Designing a nanobody against a bacterial PfkB family carbohydrate kinase

The surface this nanobody covers on its target, a bacterial PfkB family carbohydrate kinase, is part strand and part helix. The strands offer exposed backbone, while the helices present hydrophobic side chains beside charged ones.

Target sequence: MKVLNVGSLNIDHTYQLERIVAPGETITSKQMSVYAGGKGLNQSIAIARAGIEVYHAGKIGIDGQFLIELCNDSGVNSTFIETGVIPTGNAIIQVTSQGQNSIILYPGANRSLDKAWMTKF

Starting nanobody: DVQLQASGGGSVQAGGSLRLSCVASQNLSGFAFVGWYRQVPGSQRERVALIYSDIAIYAGSVEGRFTISRDNAKNSIYLQMNNLKPEDSAVYYCRAMYINSYWGQGTQVTVSS

This is the structural model for those sequences.
Amino acid sequence: MKVLNVGSLNIDHTYQLERIVAPGETITSKQMSVYAGGKGLNQSIAIARAGIEVYHAGKIGIDGQFLIELCNDSGVNSTFIETGVIPTGNAIIQVTSQGQNSIILYPGANRSLDKAWMTKF
Amino acid sequence: DVQLQASGGGSVQAGGSLRLSCVASQNLSGFAFVGWYRQVPGSQRERVALIYSDIAIYAGSVEGRFTISRDNAKNSIYLQMNNLKPEDSAVYYCRAMYINSYWGQGTQVTVSS
């Protein structure tokens, strides 16, 4: 059985802070963490771990090439992941020690996952 | 530039355990995924385990026996290997990946029957 899973691919940068930055303020983070994100990607990897042959279809920018390598190393076929000039979808996430967060999302290449693009599959 | 130093390999009898360590020259939180790979002569390097976004993934042949972990405070990646089999004998390489891929120099694991 072969599965084609269409979905988003994200790069999430999470900043560990004392507090959420205020307008006009500059603060230094204690740590920045990079996460491979996107519910679609996580679903594809879960399908591969179940032993099912899976293809992921989606779009990334040049900055998202590690997502191709992650797919390949996780048993997800990356043939239908297109690389273009628009940056990979990404989030900037501020997290405090009290568990507060704020999130800035840029859909990036994920915005191009429209009906016309989907007809290729 | 990032340097990874792998250690903890050695010789052990089947059924034994080893713990591999990999120390990075800088903070691992900036890498999108980290992992352990292994290679026997004449074969391609294969993924043993990796961590991405706090999720661990294992090769089917090691699931339930190996545990990957990382300690960002120590800039370290670990592989706890239990119930070792002769088929697990290989050079084990750690990896950290985001924009570029960085590899450790390898540590030999030899499992005798």

Every structure and binding effect described here is computed rather than measured. Residues are numbered sequentially along each chain, not by an antibody scheme.

At the start, the binder's CDR1 loop reaches from target residues Gln31 to Val34 across to the helix bearing Phe66, Glu69, Leu70 and Asp73. CDR2 meets that helix and the target's Tyr35, Ala36, Asn42, Ile45 and Arg49, while CDR3 spans from the helix to the target's Ile11, His13 and Val34. Each design below edits the parent sequence, meaning the best one so far, and is compared with it.

1. Problem: Can the F33W/R95Q design be expected to out-bind the parent sequence? Solution: No, it falls far short. In the parent, binder Phe33 in CDR1 rests against target Phe66, Glu69 and Leu70, and binder Arg95 in CDR3 forms salt bridges with target Glu69 and Asp73. The variant cannot be placed reliably. Added bulk, lost charge or both could be responsible.

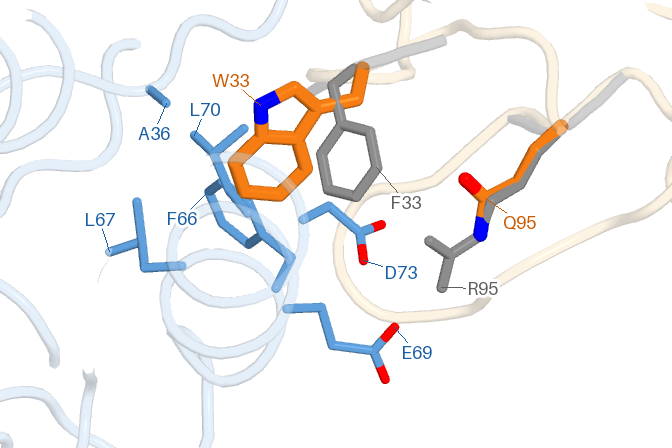
F33W/R95Q is overlaid on the parent's pose near target Phe66, Glu69, Leu70 and Asp73, with old side chains gray, new ones orange and target residues blue. Each close-up shows one of several predicted models, with close polar atoms joined by dashes; only those that persist from model to model count as bonds in the text.

2. Problem: Is predicted binding impaired by Y52N? Solution: Yes, severely. Binder Tyr52 in CDR2 lies against target Ala36, Ile45 and Leu70 and hydrogen-bonds to Asn42. With asparagine, no dependable binding arrangement emerges. The shorter side chain probably cannot both cover that hydrophobic patch and reach the polar partner.

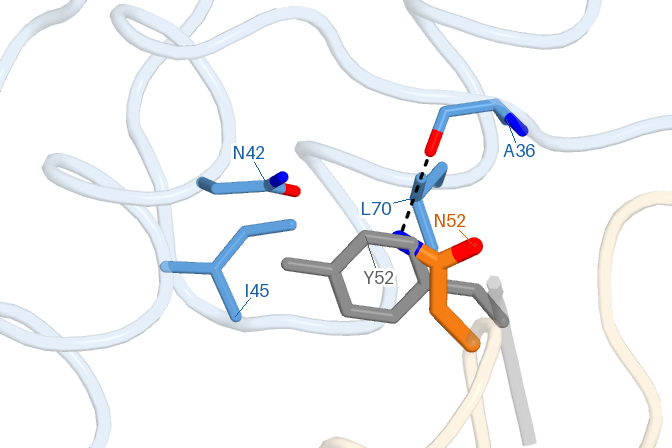
Y52N is shown with target Ala36, Asn42, Ile45 and Leu70.

3. Problem: If A32Y/D54Y were made, would you expect a stronger or weaker binder? Solution: Much weaker, by prediction. Binder Ala32 in CDR1 sits against target Phe66, while binder Asp54 in CDR2 only grazes target Tyr35. The variant's placement is uncertain. A tyrosine may not fit where alanine does, but neither edit is tested alone.

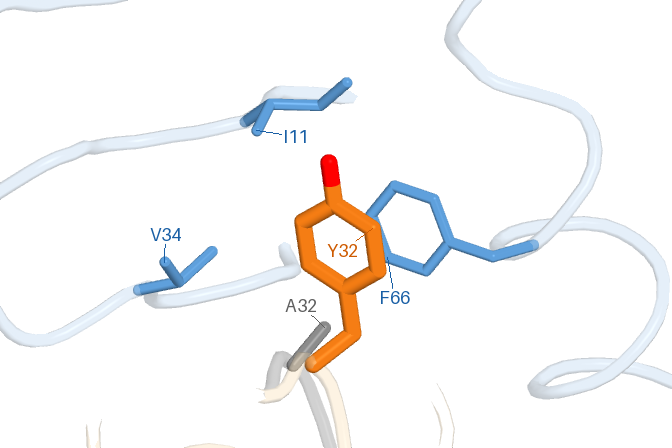
A32Y is shown with target Ile11, Val34 and Phe66.

4. Problem: Which better describes the L50A/Y52D design, a stronger predicted binder than the parent sequence or a weaker one? Solution: A far weaker one. Binder Leu50 in CDR2 contacts target Leu70 and Asp73, so it shares Leu70 with binder Tyr52. No trustworthy complex is obtained, plausibly because both edits remove hydrophobic surface and aspartate brings a charge to a largely nonpolar patch.

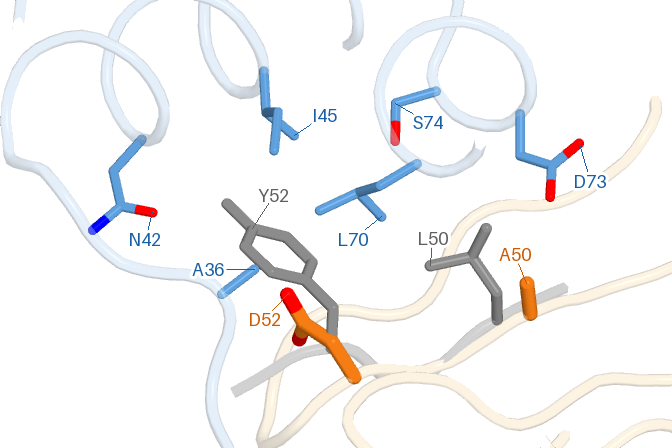
L50A/Y52D is shown with target Asn42, Ile45, Leu70 and Asp73.

5. Problem: Tell me whether Y52W/Y98L leaves modelled binding better or worse. Solution: Far worse. Binder Tyr98 in CDR3 covers target Ile11, Val34 and Phe66 and hydrogen-bonds to His13. Leucine has neither its ring nor its hydroxyl, and tryptophan may be too bulky at binder position 52. Without a reliable structure, either explanation remains open.

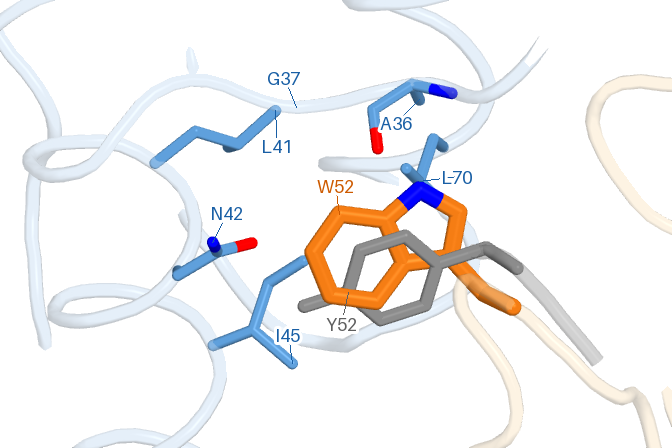
Y52W is shown with target Ala36, Asn42, Ile45 and Leu70.

6. Problem: Can A56L/R95D out-bind the parent sequence in the prediction? Solution: No, it falls well short. Binder Ala56 in CDR2 only brushes target Arg49, whereas binder Arg95 pairs with target Glu69 and Asp73. Aspartate facing those acids should be repelled, although the variant has no convincing placement and the leucine may also contribute.

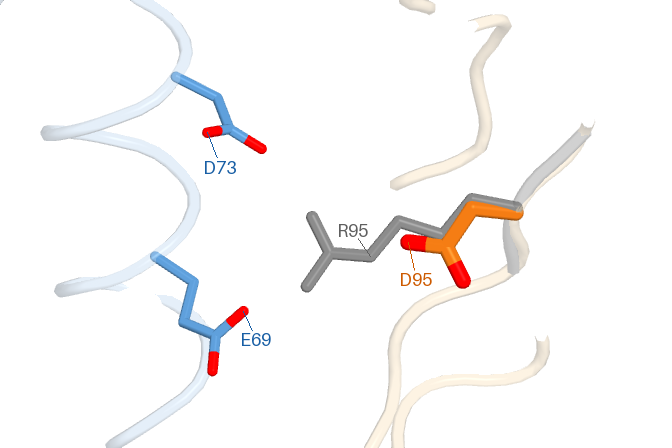
R95D is overlaid on the parent's pose beside target Glu69 and Asp73.

7. Problem: Is computed binding impaired by F33M/Y52K? Solution: Yes, greatly. Both of the binder rings being replaced lean on target Leu70, and where the variant would sit is unclear. Flexible chains, one of them charged, are probably poor substitutes for flat, rigid surfaces here.

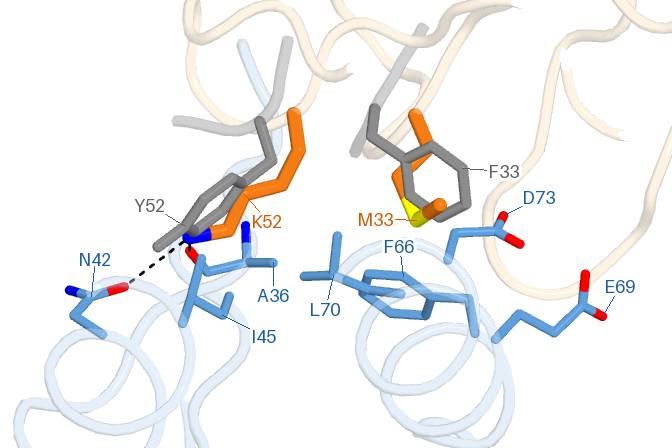
F33M/Y52K is shown with target Asn42, Ile45, Phe66 and Leu70.

8. Problem: If S53F were made, would you predict a stronger or weaker binder? Solution: Much weaker. Binder Ser53 in CDR2 nestles against target Tyr35 and hydrogen-bonds to the backbone of Ala36. The variant finds no dependable fit. Phenylalanine has no side-chain hydrogen-bonding group and may be too large so near the target's backbone.

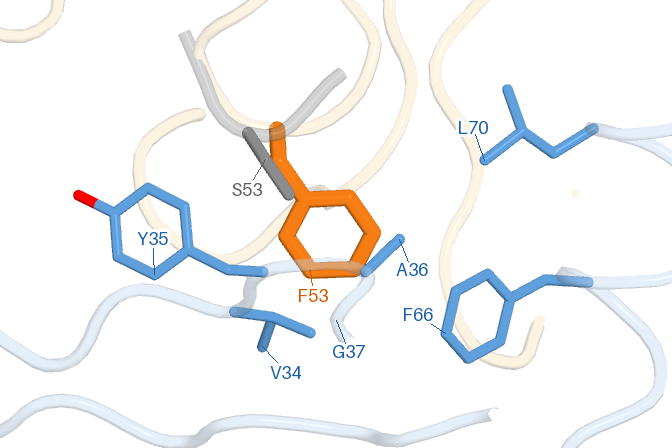
S53F is overlaid on the parent's pose near target Val34, Tyr35 and Ala36.

9. Problem: Which better describes the F33Y design, a stronger predicted binder or a weaker one? Solution: A stronger binder. Binder Tyr33 keeps the contact with target Leu70 and gains a hydrogen bond to Asp73, while giving up packing against Phe66 and Glu69. Binder Tyr52 also loses contact with target Ala36. The new hydroxyl suits a carboxylate partner, and that bond appears to outweigh the lost packing. F33Y is carried forward into the parent sequence.

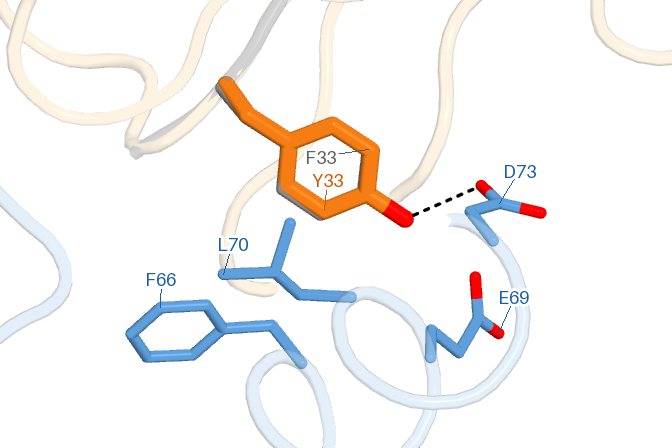
F33Y is shown with target Phe66, Glu69, Leu70 and Asp73.

10. Problem: Tell me whether Y98G leaves predicted binding better or worse than in the new parent sequence. Solution: Far worse. Binder Tyr98 lies across target Ile11, Val34 and Phe66, whereas glycine makes only glancing contact with Phe66. Removing the ring presumably leaves this hydrophobic cluster uncovered.

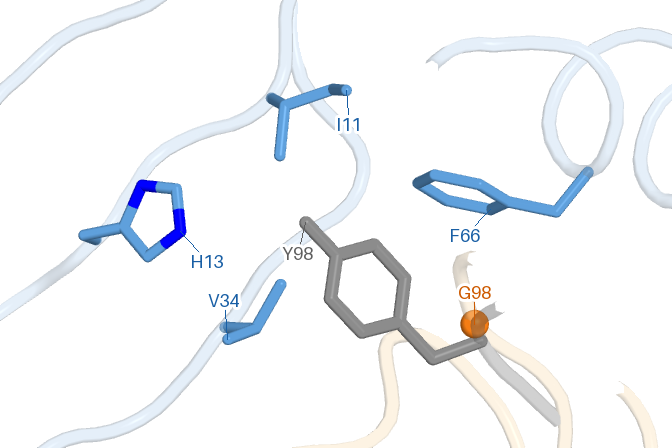
Y98G is shown with target Ile11, His13, Val34 and Phe66.

11. Problem: Can Y52N/A56E be expected to out-bind the parent sequence? Solution: No, it falls far short. Binder Asn52 touches target Ala36 and Leu70 and bonds to the Ala36 backbone, but loses Asn42 and Ile45. Binder Ser53 loses its own bond to that backbone, and binder Ile57 gains contact with target Ser74. Binder Glu56, like alanine, hardly reaches target Arg49, so no salt bridge forms. The new contacts seem a poor exchange for the old.

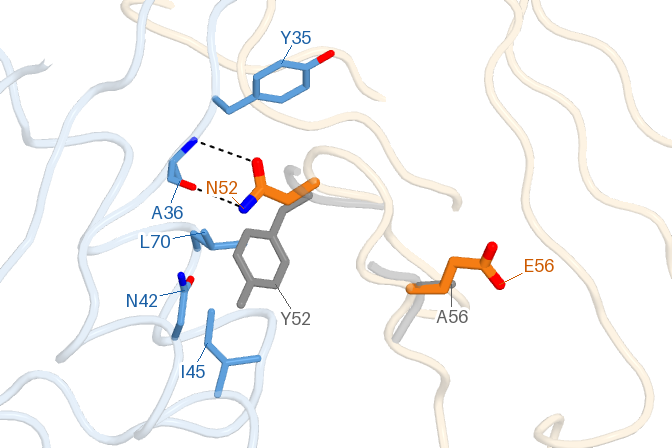
Y52N/A56E is shown with target Ala36, Asn42, Ile45 and Leu70.

12. Problem: Is modelled binding impaired by S29T/Y52N? Solution: Yes, heavily. Binder Ser29 in CDR1 lies along the target strand from Gln31 to Val34, and threonine is a mild substitution. The variant cannot be positioned with confidence. Y52N is the likelier cause, since it is very damaging on its own in design 2.

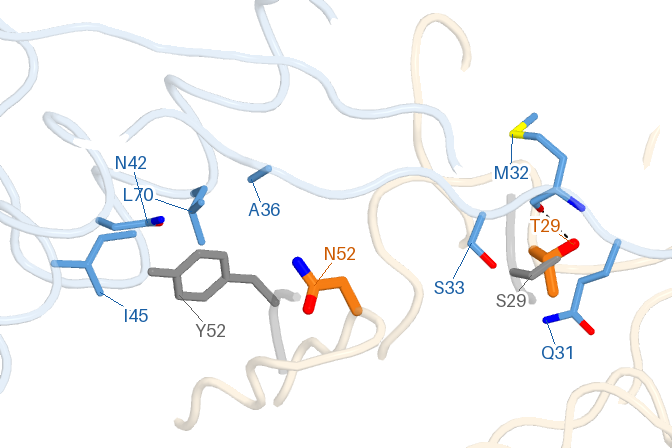
S29T/Y52N is shown with target Gln31, Ser33, Asn42 and Ile45.

13. Problem: If S29T/M97A were made, would you expect a stronger or weaker binder? Solution: Stronger, by prediction. Like serine, binder Thr29 touches target Gln31 and Ser33, hydrogen-bonds to the Met32 backbone and pairs backbone to backbone with Val34. In CDR3, binder Met97 contacts target Phe66 and Glu69, but alanine makes no lasting contact. The contacts do not explain the gain. Threonine may favor the extended backbone, or alanine may relieve crowding, and neither can be credited alone. Both edits join the parent sequence.

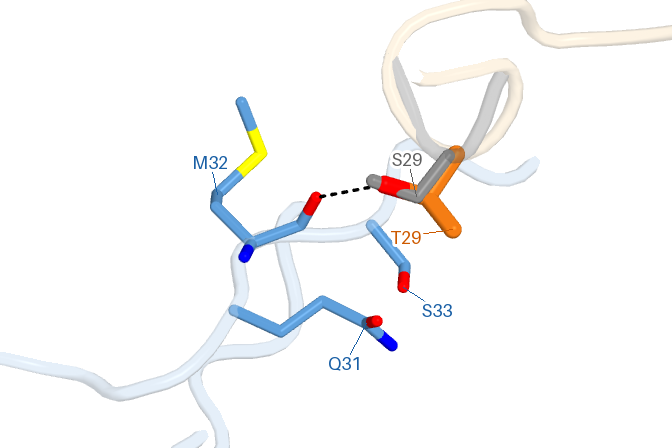
S29T is shown with target Gln31, Met32 and Ser33.

14. Problem: Which better describes the Y98L design, a stronger predicted binder than this parent sequence or a weaker one? Solution: A much weaker one. Binder Leu98 retains target Phe66 but loses Ile11 and Val34. Hydrophobic character alone seems insufficient without the reach and breadth of the ring.

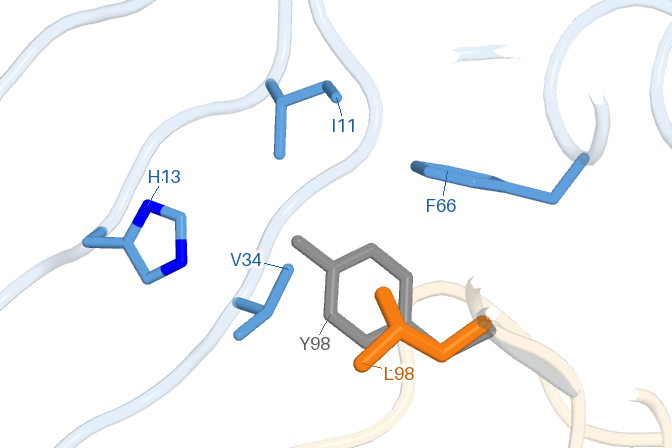
Y98L is shown with target Ile11, His13, Val34 and Phe66.

15. Problem: Tell me whether G30M leaves computed binding better or worse. Solution: Neither; it looks about equal. Binder position 30 in CDR1 only skims target Met32 and Val34, whether it holds glycine or methionine. The added side chain apparently finds little to grip or disturb, and the parent sequence keeps glycine.

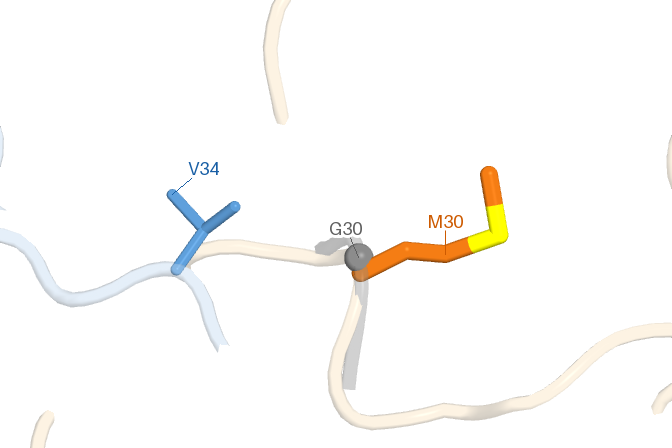
G30M is shown with target Val34.

16. Problem: Can T29S/R95S out-bind the parent sequence in the prediction? Solution: No, it trails by a wide margin. No reliable complex emerges. Serine at binder position 29 makes the same contacts as threonine in the starting design, so suspicion falls mainly on losing binder Arg95 and its salt bridges to target Glu69 and Asp73, though the reversion may also cost something.

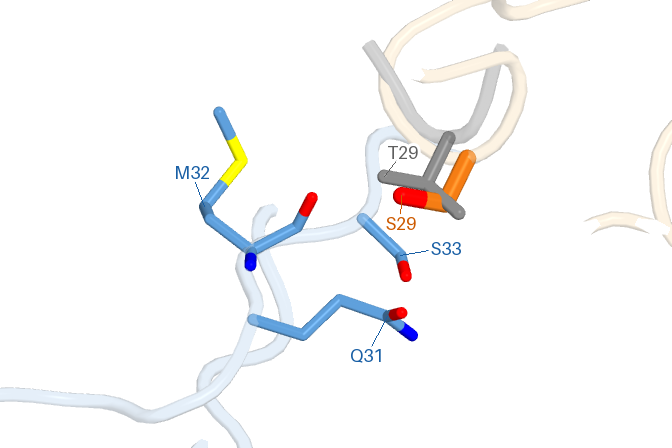
T29S is overlaid on the parent's pose beside target Gln31, Met32 and Ser33.

17. Problem: Is predicted binding impaired by Y52F? Solution: Yes, it is impaired. Binder Phe52 still rests against target Ile45 and Leu70, but the hydrogen bond to Asn42 goes with the hydroxyl. The setback is milder than that from asparagine, suggesting that ring and hydroxyl each contribute.

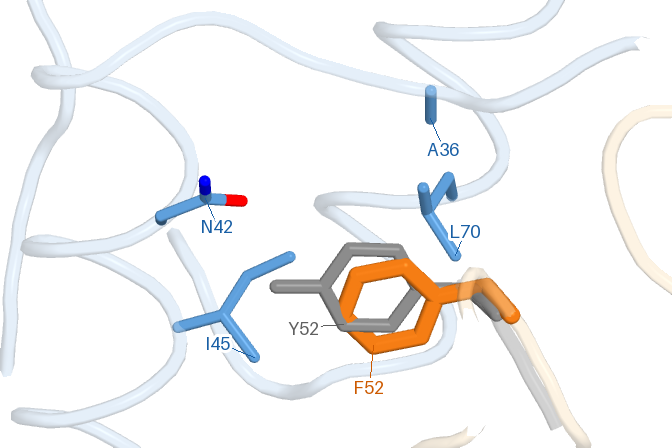
Y52F is shown with target Ala36, Asn42, Ile45 and Leu70.

18. Problem: If S53Q/Y98L were made, would you predict a stronger or weaker binder? Solution: Far weaker. Binder Gln53 preserves the bond to the target's Ala36 backbone. Binder Leu98 reaches target Val34 and Phe66 but misses Ile11, and binder Tyr33 loses its bond to target Asp73. Y98L could account for the drop, as in design 14, so the effect of glutamine is unresolved.

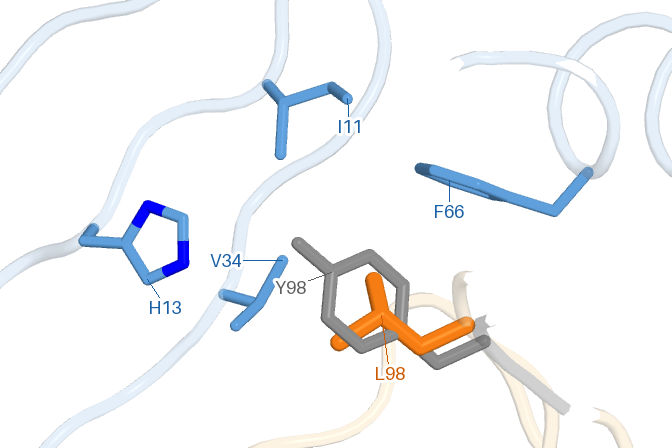
Y98L is shown among target Ile11, His13, Val34 and Phe66.

19. Problem: Which better describes I55P/S101N, a stronger modelled binder than the parent sequence or a weaker one? Solution: A far weaker one. Two marginal contacts become firmer: binder Pro55 in CDR2 presses against target Arg49, and binder Asn101 in CDR3 hydrogen-bonds to target Glu69. Binder Tyr33 also gains target Phe66. However, binder Leu50 loses target Leu70, and binder Ser53 loses its bond to the target's Ala36 backbone. Proline may distort CDR2, trading central contacts for peripheral ones, but the edits are not separated.

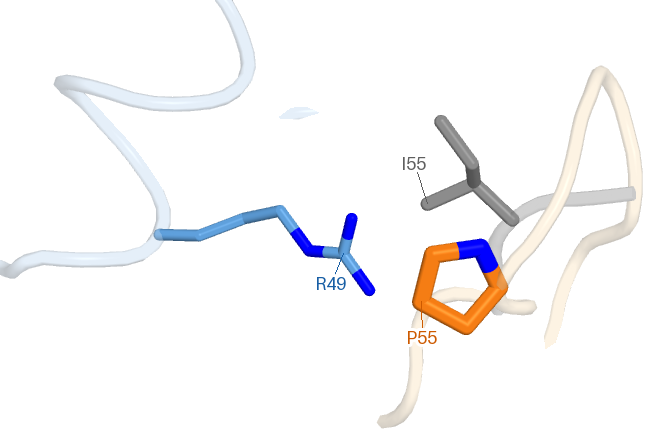
I55P is shown with target Arg49.

The best overall is design 13, which carries S29T/F33Y/M97A. It is predicted to bind far better than the starting nanobody, and its interface is modelled with confidence.

Final sequence: DVQLQASGGGSVQAGGSLRLSCVASQNLTGFAYVGWYRQVPGSQRERVALIYSDIAIYAGSVEGRFTISRDNAKNSIYLQMNNLKPEDSAVYYCRAAYINSYWGQGTQVTVSS

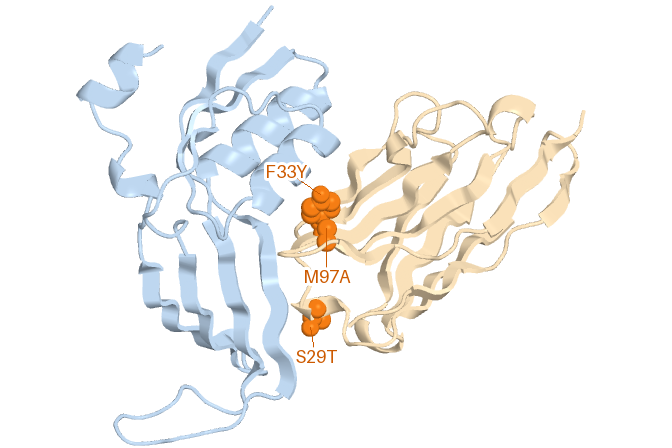
The whole final complex shows the target in pale blue and the binder in pale orange, with the S29T/F33Y/M97A side chains as orange spheres.

Against this target, the predictions favor tyrosine at binder positions 33, 52 and 98. Tyr33 covers target Leu70 and bonds to Asp73, Tyr52 covers target Ile45 and Leu70 and bonds to Asn42, and Tyr98 spans target Ile11, Val34 and Phe66. At 33 and 52, comparison with phenylalanine points to the value of the hydroxyl.

They also favor a positive charge facing target Glu69 and Asp73, supplied by binder Arg95, although that residue is only ever changed alongside another. Along the target's strand, small hydroxyl-bearing residues suit binder positions 29 and 53, with Thr29 favored in combination with Ala97. Binder Ala32, Leu50 and Ile57 add packing, and the untested framework residues Tyr37 and Arg47 hydrogen-bond to target Asp73.

The predictions argue against shrinking the binder's rings at 52 or 98, removing or reversing the charge at 95, placing a bulky ring at 53, and gaining contacts at the rim at the expense of those CDR2 already makes.